User: The target is a protein tyrosine phosphatase from Bacteroidota, and the binder is a 73-residue minibinder.

Target sequence: MKKILVLCTGNSCRSQILEGWLKALSNGDYLVFSAGVEAHGINKDAVYYMNEAGIDLSNHTSDLIEKYYDVKFDLFVTVCDSAKESCPIVPNSAKVLHRNIDDPSKAQDKPSAFIRAILELKKLAEELDQIIRN

Starting binder: MLKIRMKREDDENYVIFSVQIENEDGTYRRVFIAFEKKDGYYEILRLFRLNGKKLSEKEIEEIEKEALKELKQ

The two are predicted to dock like this:
């Protein structure tokens, strides 16, 4: 069974949102994990707005990338803004996709930022679902 | 009839309306309604409630109707 690892800096917002979308699309056909270089728990606004989008994140955990060091992944996805933050480093031999996504937890208008991130990450999840099923 | 104000914002994939609803008691509810851009048409995606009270089915229908009118602008 194929495995995808979704990464952002804190594993609180962007990677959690993307994990939620991917799990819903997967329908159990592949395994989805998320992690970060920091792990401070899932953001409550991420939980709230994803619930408004129909996806329950309440049981998600925030994990450090080191938790998965011994796991072989078929796809790595980084969702951070490399111009504004340190993005996770992944193995050179891995299949990797990267998308620059602003951290909605740092925005001035957080509701707007979360909704935009959720929709942008939904489009990314649809693309990734096609890639991993291929 | 709801007292509503809408602000439209477009990006590559979506049209998003920020909707402010003024209640009779002077309080506010805020929602976002998103449409996906398709080839030659728009598809309604979802309404997000930001704060305040829940919306009735009739209120949702009115907000959707007003957003559709604004899309034709």
């Amino acid at each position: 069974m194929k495995k995808i690892l979704v990464l952002c800096t804190g594993n609180s917002c962007r990677s959690q949102i993307l994990e939620g979308w991917l799990k819903a699309l997967s329908n159990g056909d592949y395994l989805v994990f998320s992690a970060g270089v920091e792990a401070h728990g899932i953001n409550k606004d991420a939980v709230y707005y994803m619930n408004e989008a129909g996806i329950d994140l309440s049981n998600h955990t925030s994990d450090l990338i080191e938790k998965y060091y011994d796991v072989k992944f078929d796809l790595f996805v980084t969702v951070c803004d490399s111009a504004k933050e340190s993005c996770p480093i992944v193995p050179n031999s891995a299949k990797v996709l990267h998308r620059n996504i602003d951290d909605p937890s740092k925005a001035q208008d957080k509701p707007s930022a979360f909704i935009r991130a959720i929709l942008e990450l939904k489009k990314l999840a649809e693309e990734l679902d096609q890639i991993i099923r291929n | 009839m709801l007292k509503i104000r809408m602000k439209r914002e477009d990006d590559e994939n979506y049209v998003i309306f920020s909707v402010q609803i003024e209640n009779e008691d002077g309080t506010y509810r805020r929602v976002f309604i998103a449409f996906e851009k398709k080839d030659g048409y728009y598809e309604i995606l979802r309404l997000f409630r930001l704060n305040g009270k829940k919306l009735s089915e009739k209120e949702i229908e009115e907000i959707e109707k007003e957003a559709l009118k604004e899309l034709k602008q």

What is the site like?

Reply: It is mostly helical, with nonpolar target residues such as Ala53, Pro111, Ile115 and Leu119 alongside Tyr48, Tyr49 and the charged Glu52, Arg116 and Lys123. Nothing here is measured; all structures and binding outcomes are computed predictions.

User: Each trial is compared with the best design so far, the parent sequence. The first puts tryptophan in place of binder Glu9, which forms a salt bridge with target Arg116, and histidine in place of Arg46, which rests against target Ala53. Is this a downgrade?

Reply: Yes, a predicted downgrade, with no reliable placement on the target. Losing the salt bridge may contribute, but the two replacements cannot be judged separately.

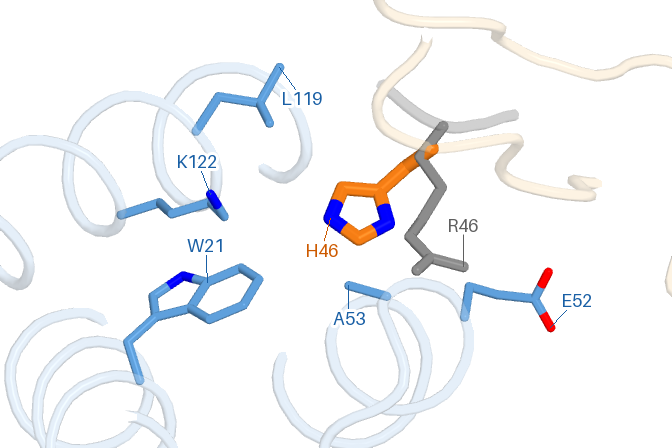
Histidine in place of binder Arg46, near target Glu52, Ala53 and Leu119, with the old side chain gray, the new one orange and target residues blue. Only one of the repeated predictions is pictured each time, with dashes for its possible hydrogen bonds; the text goes by what most predictions agree on, which may be fewer bonds.

User: How does lysine in place of binder Arg46, next to target Ala53, compare with the parent sequence?

Reply: It matches it closely in predicted affinity and is not kept. Lysine still lies against target Ala53, and binder Asp11 gains a salt bridge to target Arg116. One long, positive side chain apparently stands in for another.

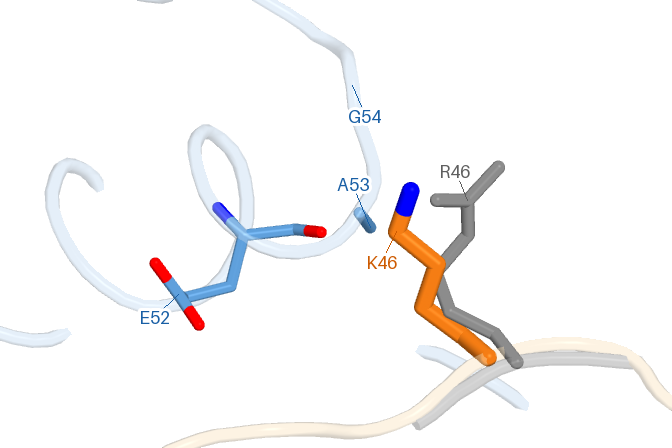
Lysine in place of binder Arg46, with target Glu52, Ala53 and Gly54.

User: Is the effect of valine in place of that same Arg46 positive, negative or null?

Reply: Negative, by prediction. No dependable bound arrangement emerges, so I can only suggest that a short, purely nonpolar side chain suits this position poorly.

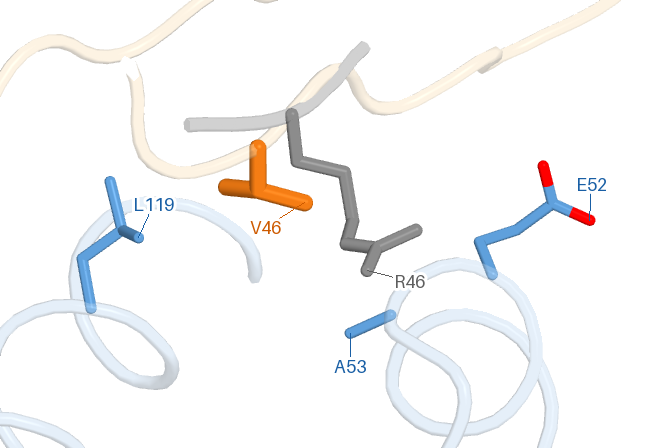
Valine in place of binder Arg46, with target Glu52, Ala53 and Leu119.

User: Weaker or stronger: the binder with alanine in place of Lys53, a loop residue without lasting target contact?

Reply: Stronger in the prediction, so this becomes the parent sequence. The alanine only grazes target Tyr48, but the backbone of neighbouring binder Gly52 gains a hydrogen bond to that tyrosine. The smaller side chain may let the loop settle closer.

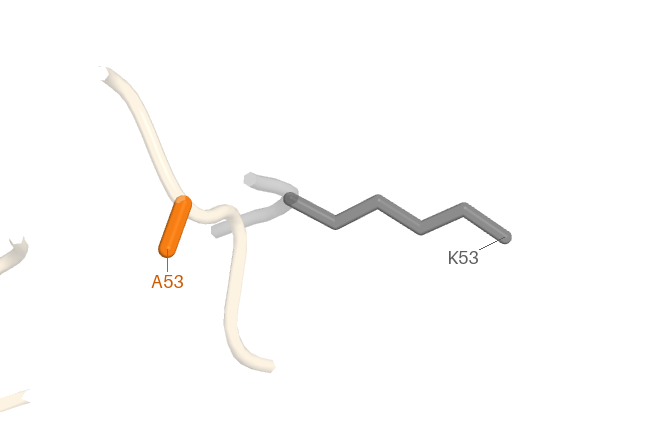
Alanine in place of binder Lys53, with no target residue near enough to draw.

User: Binder Tyr14, on the second strand, lies against target Leu119 and Lys123 and hydrogen-bonds to the Leu119 backbone. Is arginine in place of Tyr14 an improvement or a regression?

Reply: A large predicted regression, leaving the binder's position uncertain. The likely costs are losing the ring's packing and bringing a positive charge beside target Lys123.

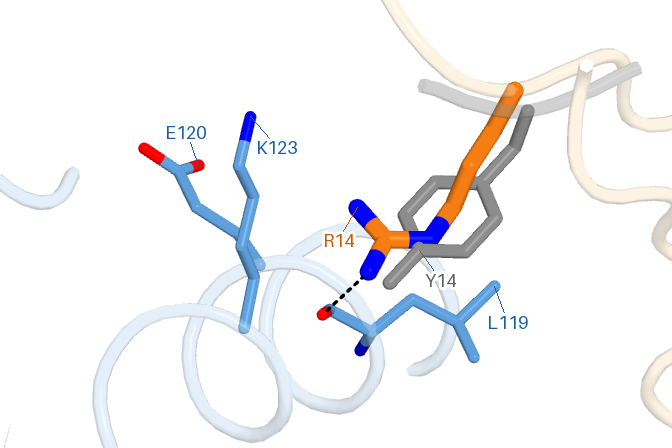
Arginine in place of binder Tyr14, with target Leu119, Glu120 and Lys123.

User: Should serine in place of Asp11, a binder loop residue that just brushes target Arg116, count as a downgrade?

Reply: No, essentially a lateral move in the model, and it is not kept. Serine makes no persistent contact, while binder Phe32 picks up target Pro111. The aspartate seems to contribute little.

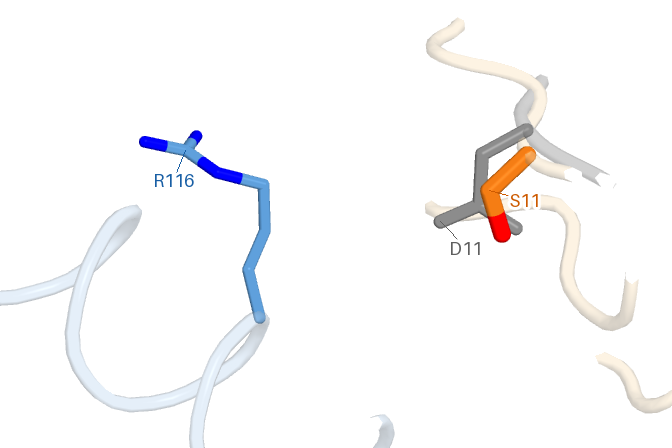
Serine in place of binder Asp11, with target Arg116.

User: In the current parent sequence, Arg46 touches target Ala53 and hydrogen-bonds to its backbone. How does threonine in place of Arg46 compare?

Reply: It is predicted to outperform the parent sequence and is carried forward. Threonine still touches target Ala53 and hydrogen-bonds to the backbone of target Glu52. Binder Ala34 now meets target Leu119, and binder Phe48 reaches target Tyr49 and Ile118. Similarly sized valine fares worse, albeit in the starting sequence, which suggests that the hydroxyl matters and shortness alone is not enough.

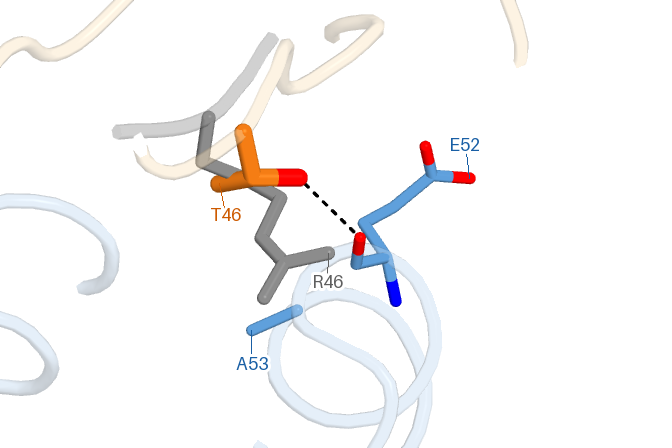
Threonine in place of binder Arg46, with target Glu52 and Ala53.

User: Binder Leu45 skims target Leu119 and Lys122, while binder Leu50 sits against target Pro111 and Ile115. Is the effect of arginine in place of Leu45, with methionine in place of Leu50, positive, negative or null?

Reply: Strongly negative, as computed, with no trustworthy bound structure. A new charge near target Lys122 or a longer side chain in the loop could be responsible, but this trial isolates neither.

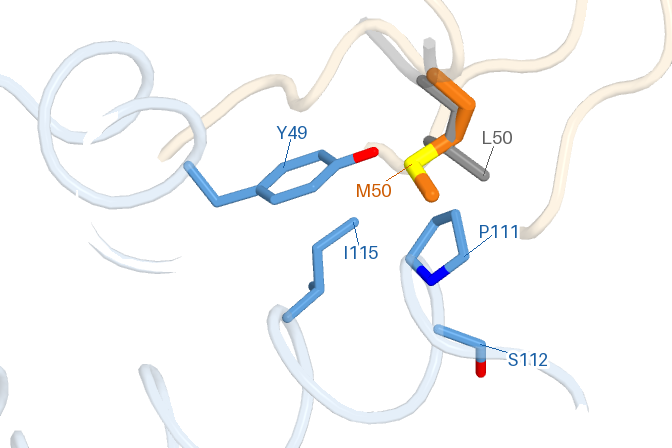
Methionine in place of binder Leu50, laid onto the earlier design's pose, with target Tyr49, Pro111, Ser112 and Ile115.

User: Binder Arg49 forms a salt bridge with target Glu52, and its backbone bonds to target Tyr48. The backbone of binder Asn51 bonds to target Tyr49. Weaker or stronger: histidine in place of Arg49, with phenylalanine in place of Asn51?

Reply: Much weaker, the model predicts. Histidine keeps the backbone bond but trades the salt bridge for a hydrogen bond, and phenylalanine finds no stable contact. Binder Leu50 also shifts from target Ile115 to Tyr49. Either replacement could be unsettling this stretch.

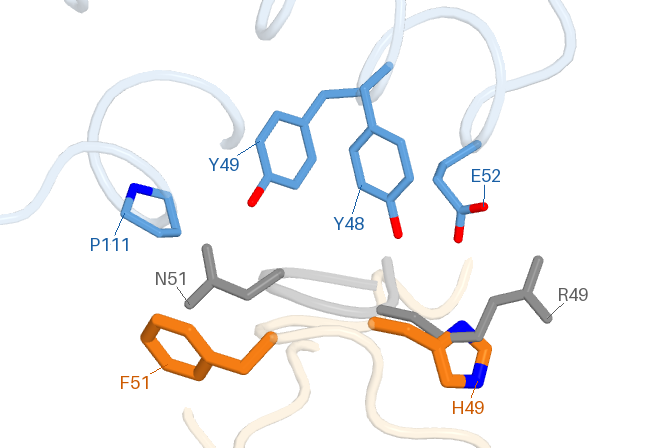
Histidine in place of binder Arg49 and phenylalanine in place of Asn51, with target Tyr48, Tyr49, Glu52 and Pro111.

User: Is phenylalanine in place of binder Leu50, which contacts target Pro111 and Ile115, an improvement or a regression?

Reply: A large regression in predicted binding. The ring keeps only target Pro111, binder Phe48 loses target Ile118, and binder Asn51 loses its bond to target Tyr49. The extra bulk probably displaces its neighbours.

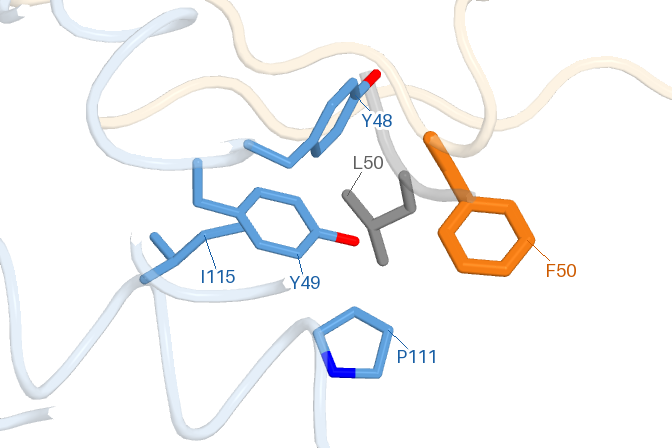
Phenylalanine in place of binder Leu50, with target Tyr48, Tyr49, Pro111 and Ile115.

User: Binder Glu9 pairs with target Arg116, and binder Leu47 lightly touches target Glu52. Is glutamine in place of Glu9, with arginine in place of Leu47, a downgrade?

Reply: Yes, a steep predicted downgrade, without a reliable pose. Neutral glutamine cannot form the salt bridge, a plausible cost, though the new arginine could equally be responsible.

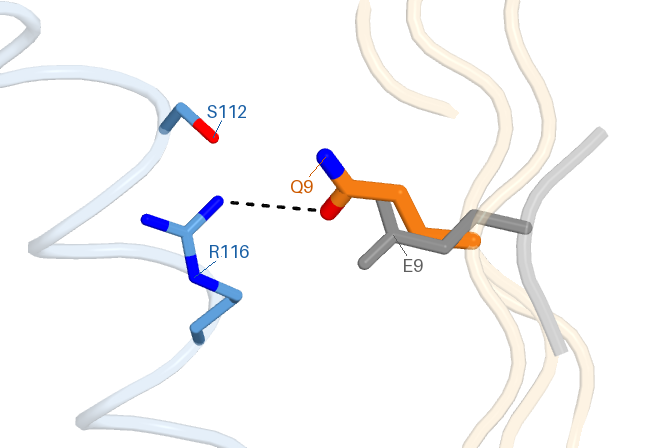
Glutamine in place of binder Glu9, with target Ser112 and Arg116.

User: Binder Lys38, on the third strand, has no regular target contact, whereas binder Leu50 meets target Pro111 and Ile115. How does isoleucine in place of Lys38, with valine in place of Leu50, compare?

Reply: It far outperforms the parent sequence in predicted affinity, and both replacements are carried forward. Isoleucine makes no lasting contact, valine touches only target Pro111, and binder Asn51 loses its bond to target Tyr49. These contacts do not explain the gain. Valine may fit more easily, or isoleucine may steady its strand, but neither can be credited alone.

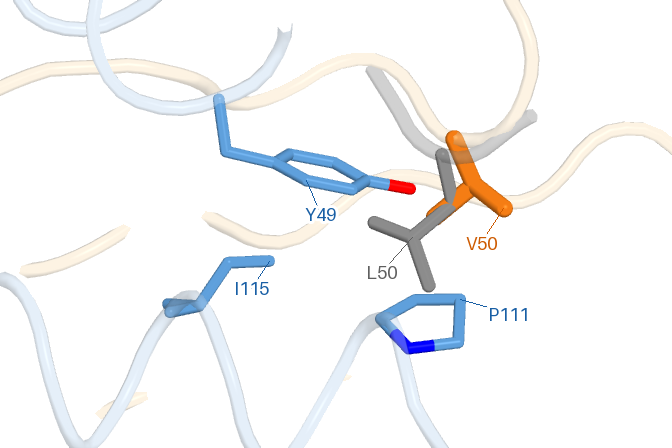
Valine in place of binder Leu50, with target Tyr49, Pro111 and Ile115.

User: Binder Tyr14 contacts target Leu119 and Lys123, and binder Arg49 pairs with target Glu52. Is the effect of tryptophan in place of Tyr14, with leucine in place of Arg49, positive, negative or null?

Reply: Negative in the model. Tryptophan lies against target Leu119 and Glu120, giving up Lys123 and the hydrogen bond. Leucine retains the backbone bonds to target Tyr48 and Glu52 but loses the salt bridge. Either change could account for the decline.

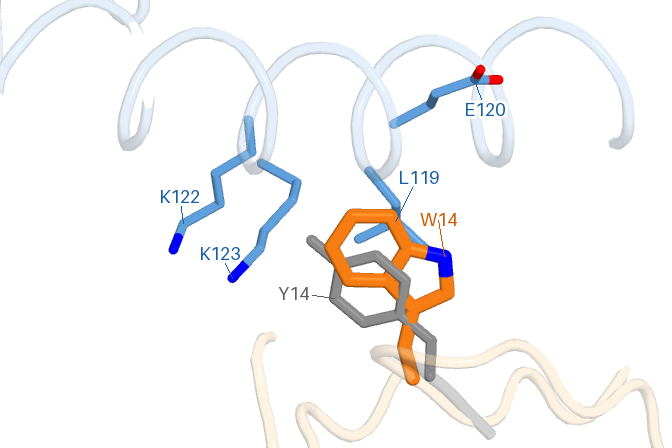
Tryptophan in place of binder Tyr14, with target Leu119, Glu120, Lys122 and Lys123.

User: Weaker or stronger: the binder with asparagine in place of Asp39, a loop residue with no consistent target contact?

Reply: Neither, by prediction, so the parent sequence stands. Asparagine does not engage the target either, which probably explains why removing the charge matters little.

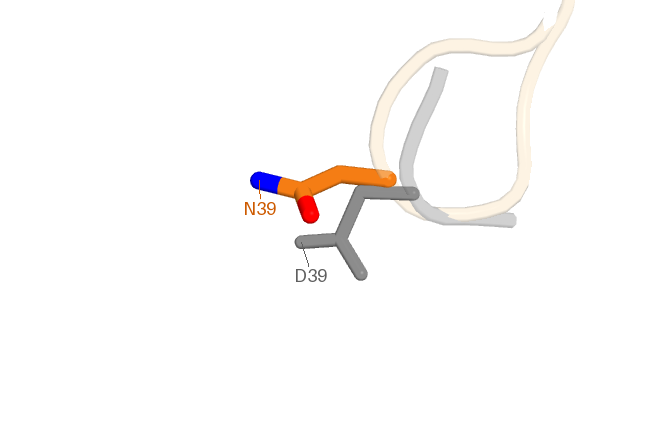
Asparagine in place of binder Asp39, with no target residue near enough to draw.

User: Is phenylalanine in place of binder Tyr14, with its packing and its bond to the target Leu119 backbone, an improvement or a regression?

Reply: Neither; it is predicted to perform on par, and tyrosine stays. The hydrogen bond disappears, but the ring still rests on target Leu119 and Lys123. That suggests the packing matters more than the hydroxyl.

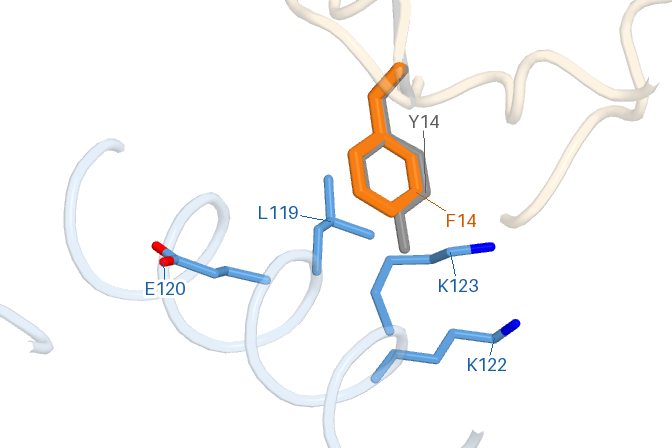
Phenylalanine in place of binder Tyr14, with target Leu119, Glu120, Lys122 and Lys123.

User: Is glutamate in place of Asn13, a binder loop residue lying against target Lys123, a downgrade?

Reply: Yes, a computed downgrade. Glutamate still touches target Lys123 but forms no salt bridge despite the opposite charge. The contacts leave the decline unexplained.

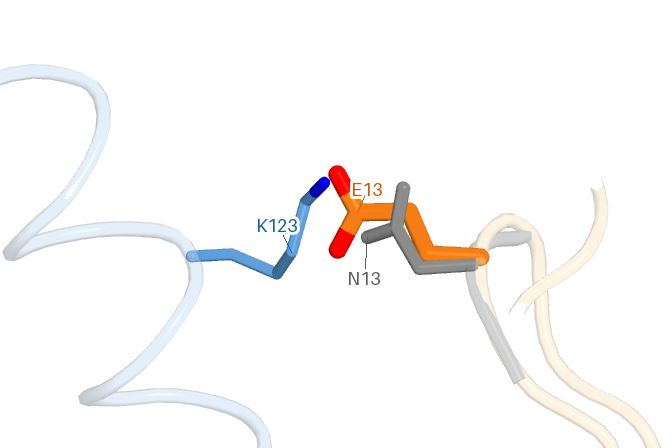
Glutamate in place of binder Asn13, with target Lys123.

User: Binder Asn51 now only grazes target Tyr48 and Tyr49. How does glutamate in place of Asn51 compare when combined with phenylalanine in place of Tyr14, the ring against target Leu119 and Lys123?

Reply: It closely matches the parent sequence in predicted affinity, and neither replacement is kept. Phenylalanine again preserves the packing, and glutamate brushes the same target tyrosines, so binder position 51 seems to tolerate this charge.

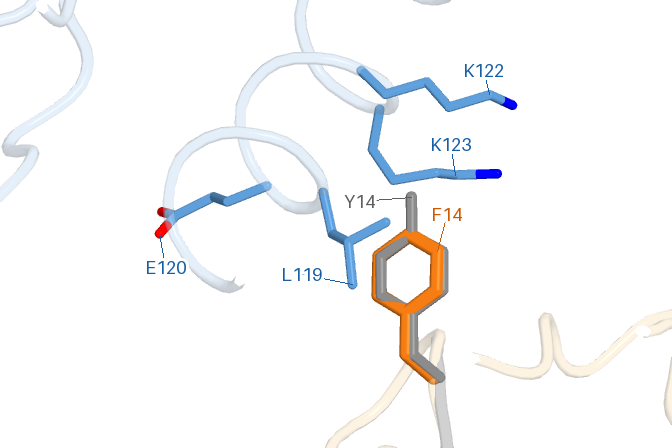
Phenylalanine in place of binder Tyr14, with target Leu119, Glu120, Lys122 and Lys123.

User: Binder Ser56 sits in a loop without sustained target contact. Is the effect of threonine in place of Ser56 positive, negative or null?

Reply: Essentially null, as modelled, and serine stays. Threonine makes no lasting contact either, so its extra methyl group probably has little to act on.

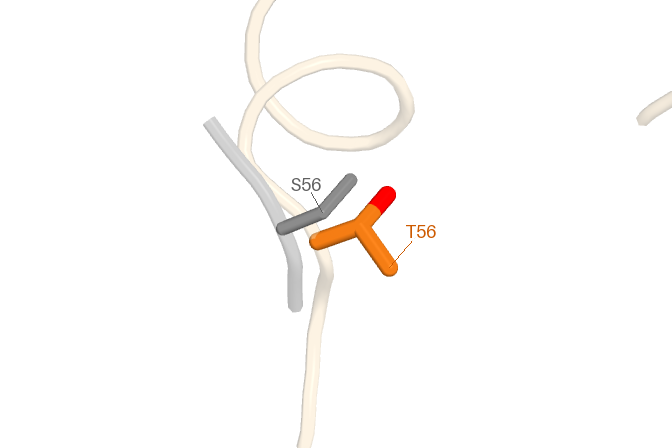
Threonine in place of binder Ser56, with no target residue near enough to draw.

User: Which design is best overall?

Reply: The one with isoleucine in place of Lys38, threonine in place of Arg46, valine in place of Leu50 and alanine in place of Lys53. It is predicted to bind far better than the start, and its interface is modelled with confidence.

Final binder: MLKIRMKREDDENYVIFSVQIENEDGTYRRVFIAFEKIDGYYEILTLFRVNGAKLSEKEIEEIEKEALKELKQ

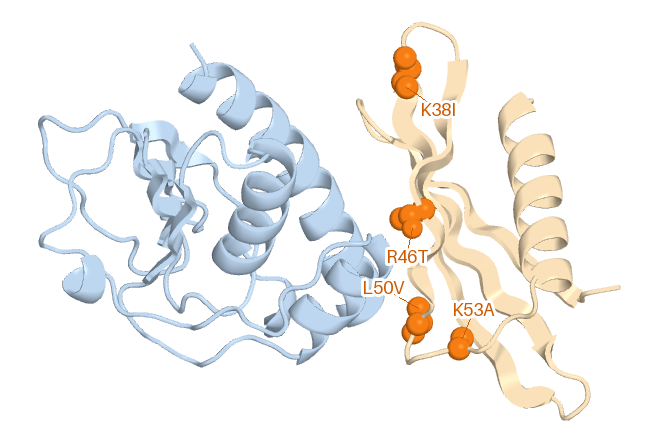
The whole final complex, with the target pale blue, the binder pale orange and side chains that differ from the start as orange spheres.

User: What does this target want from a binder?

Reply: The predictions favor a nonpolar strand face against the target's helices. Binder Ile16 and Ala34 cover target Leu119, binder Phe32 meets target Ser112 and Ile115, and binder Phe48 reaches target Tyr49, Ala53, Ile115 and Ile118, though no trial varies these binder residues. Binder position 14 suits tyrosine or phenylalanine, and position 46 does best with threonine, whose hydroxyl can reach the target Glu52 backbone.

Around that face, the favored design pairs binder Glu9, Arg30, Glu36 and Arg49 with target Arg116, Asp109, Lys123 and Glu52, respectively. Variants that replace Glu9 or Arg49 fare worse, although always alongside another replacement. In the binder loop, the predictions favor compact side chains: alanine at 53, beside the Gly52 backbone bond to target Tyr48, and valine at 50, tested only together with isoleucine at strand position 38.

On the binder, they argue against arginine at 14, phenylalanine at 50, valine at 46 and glutamate at 13.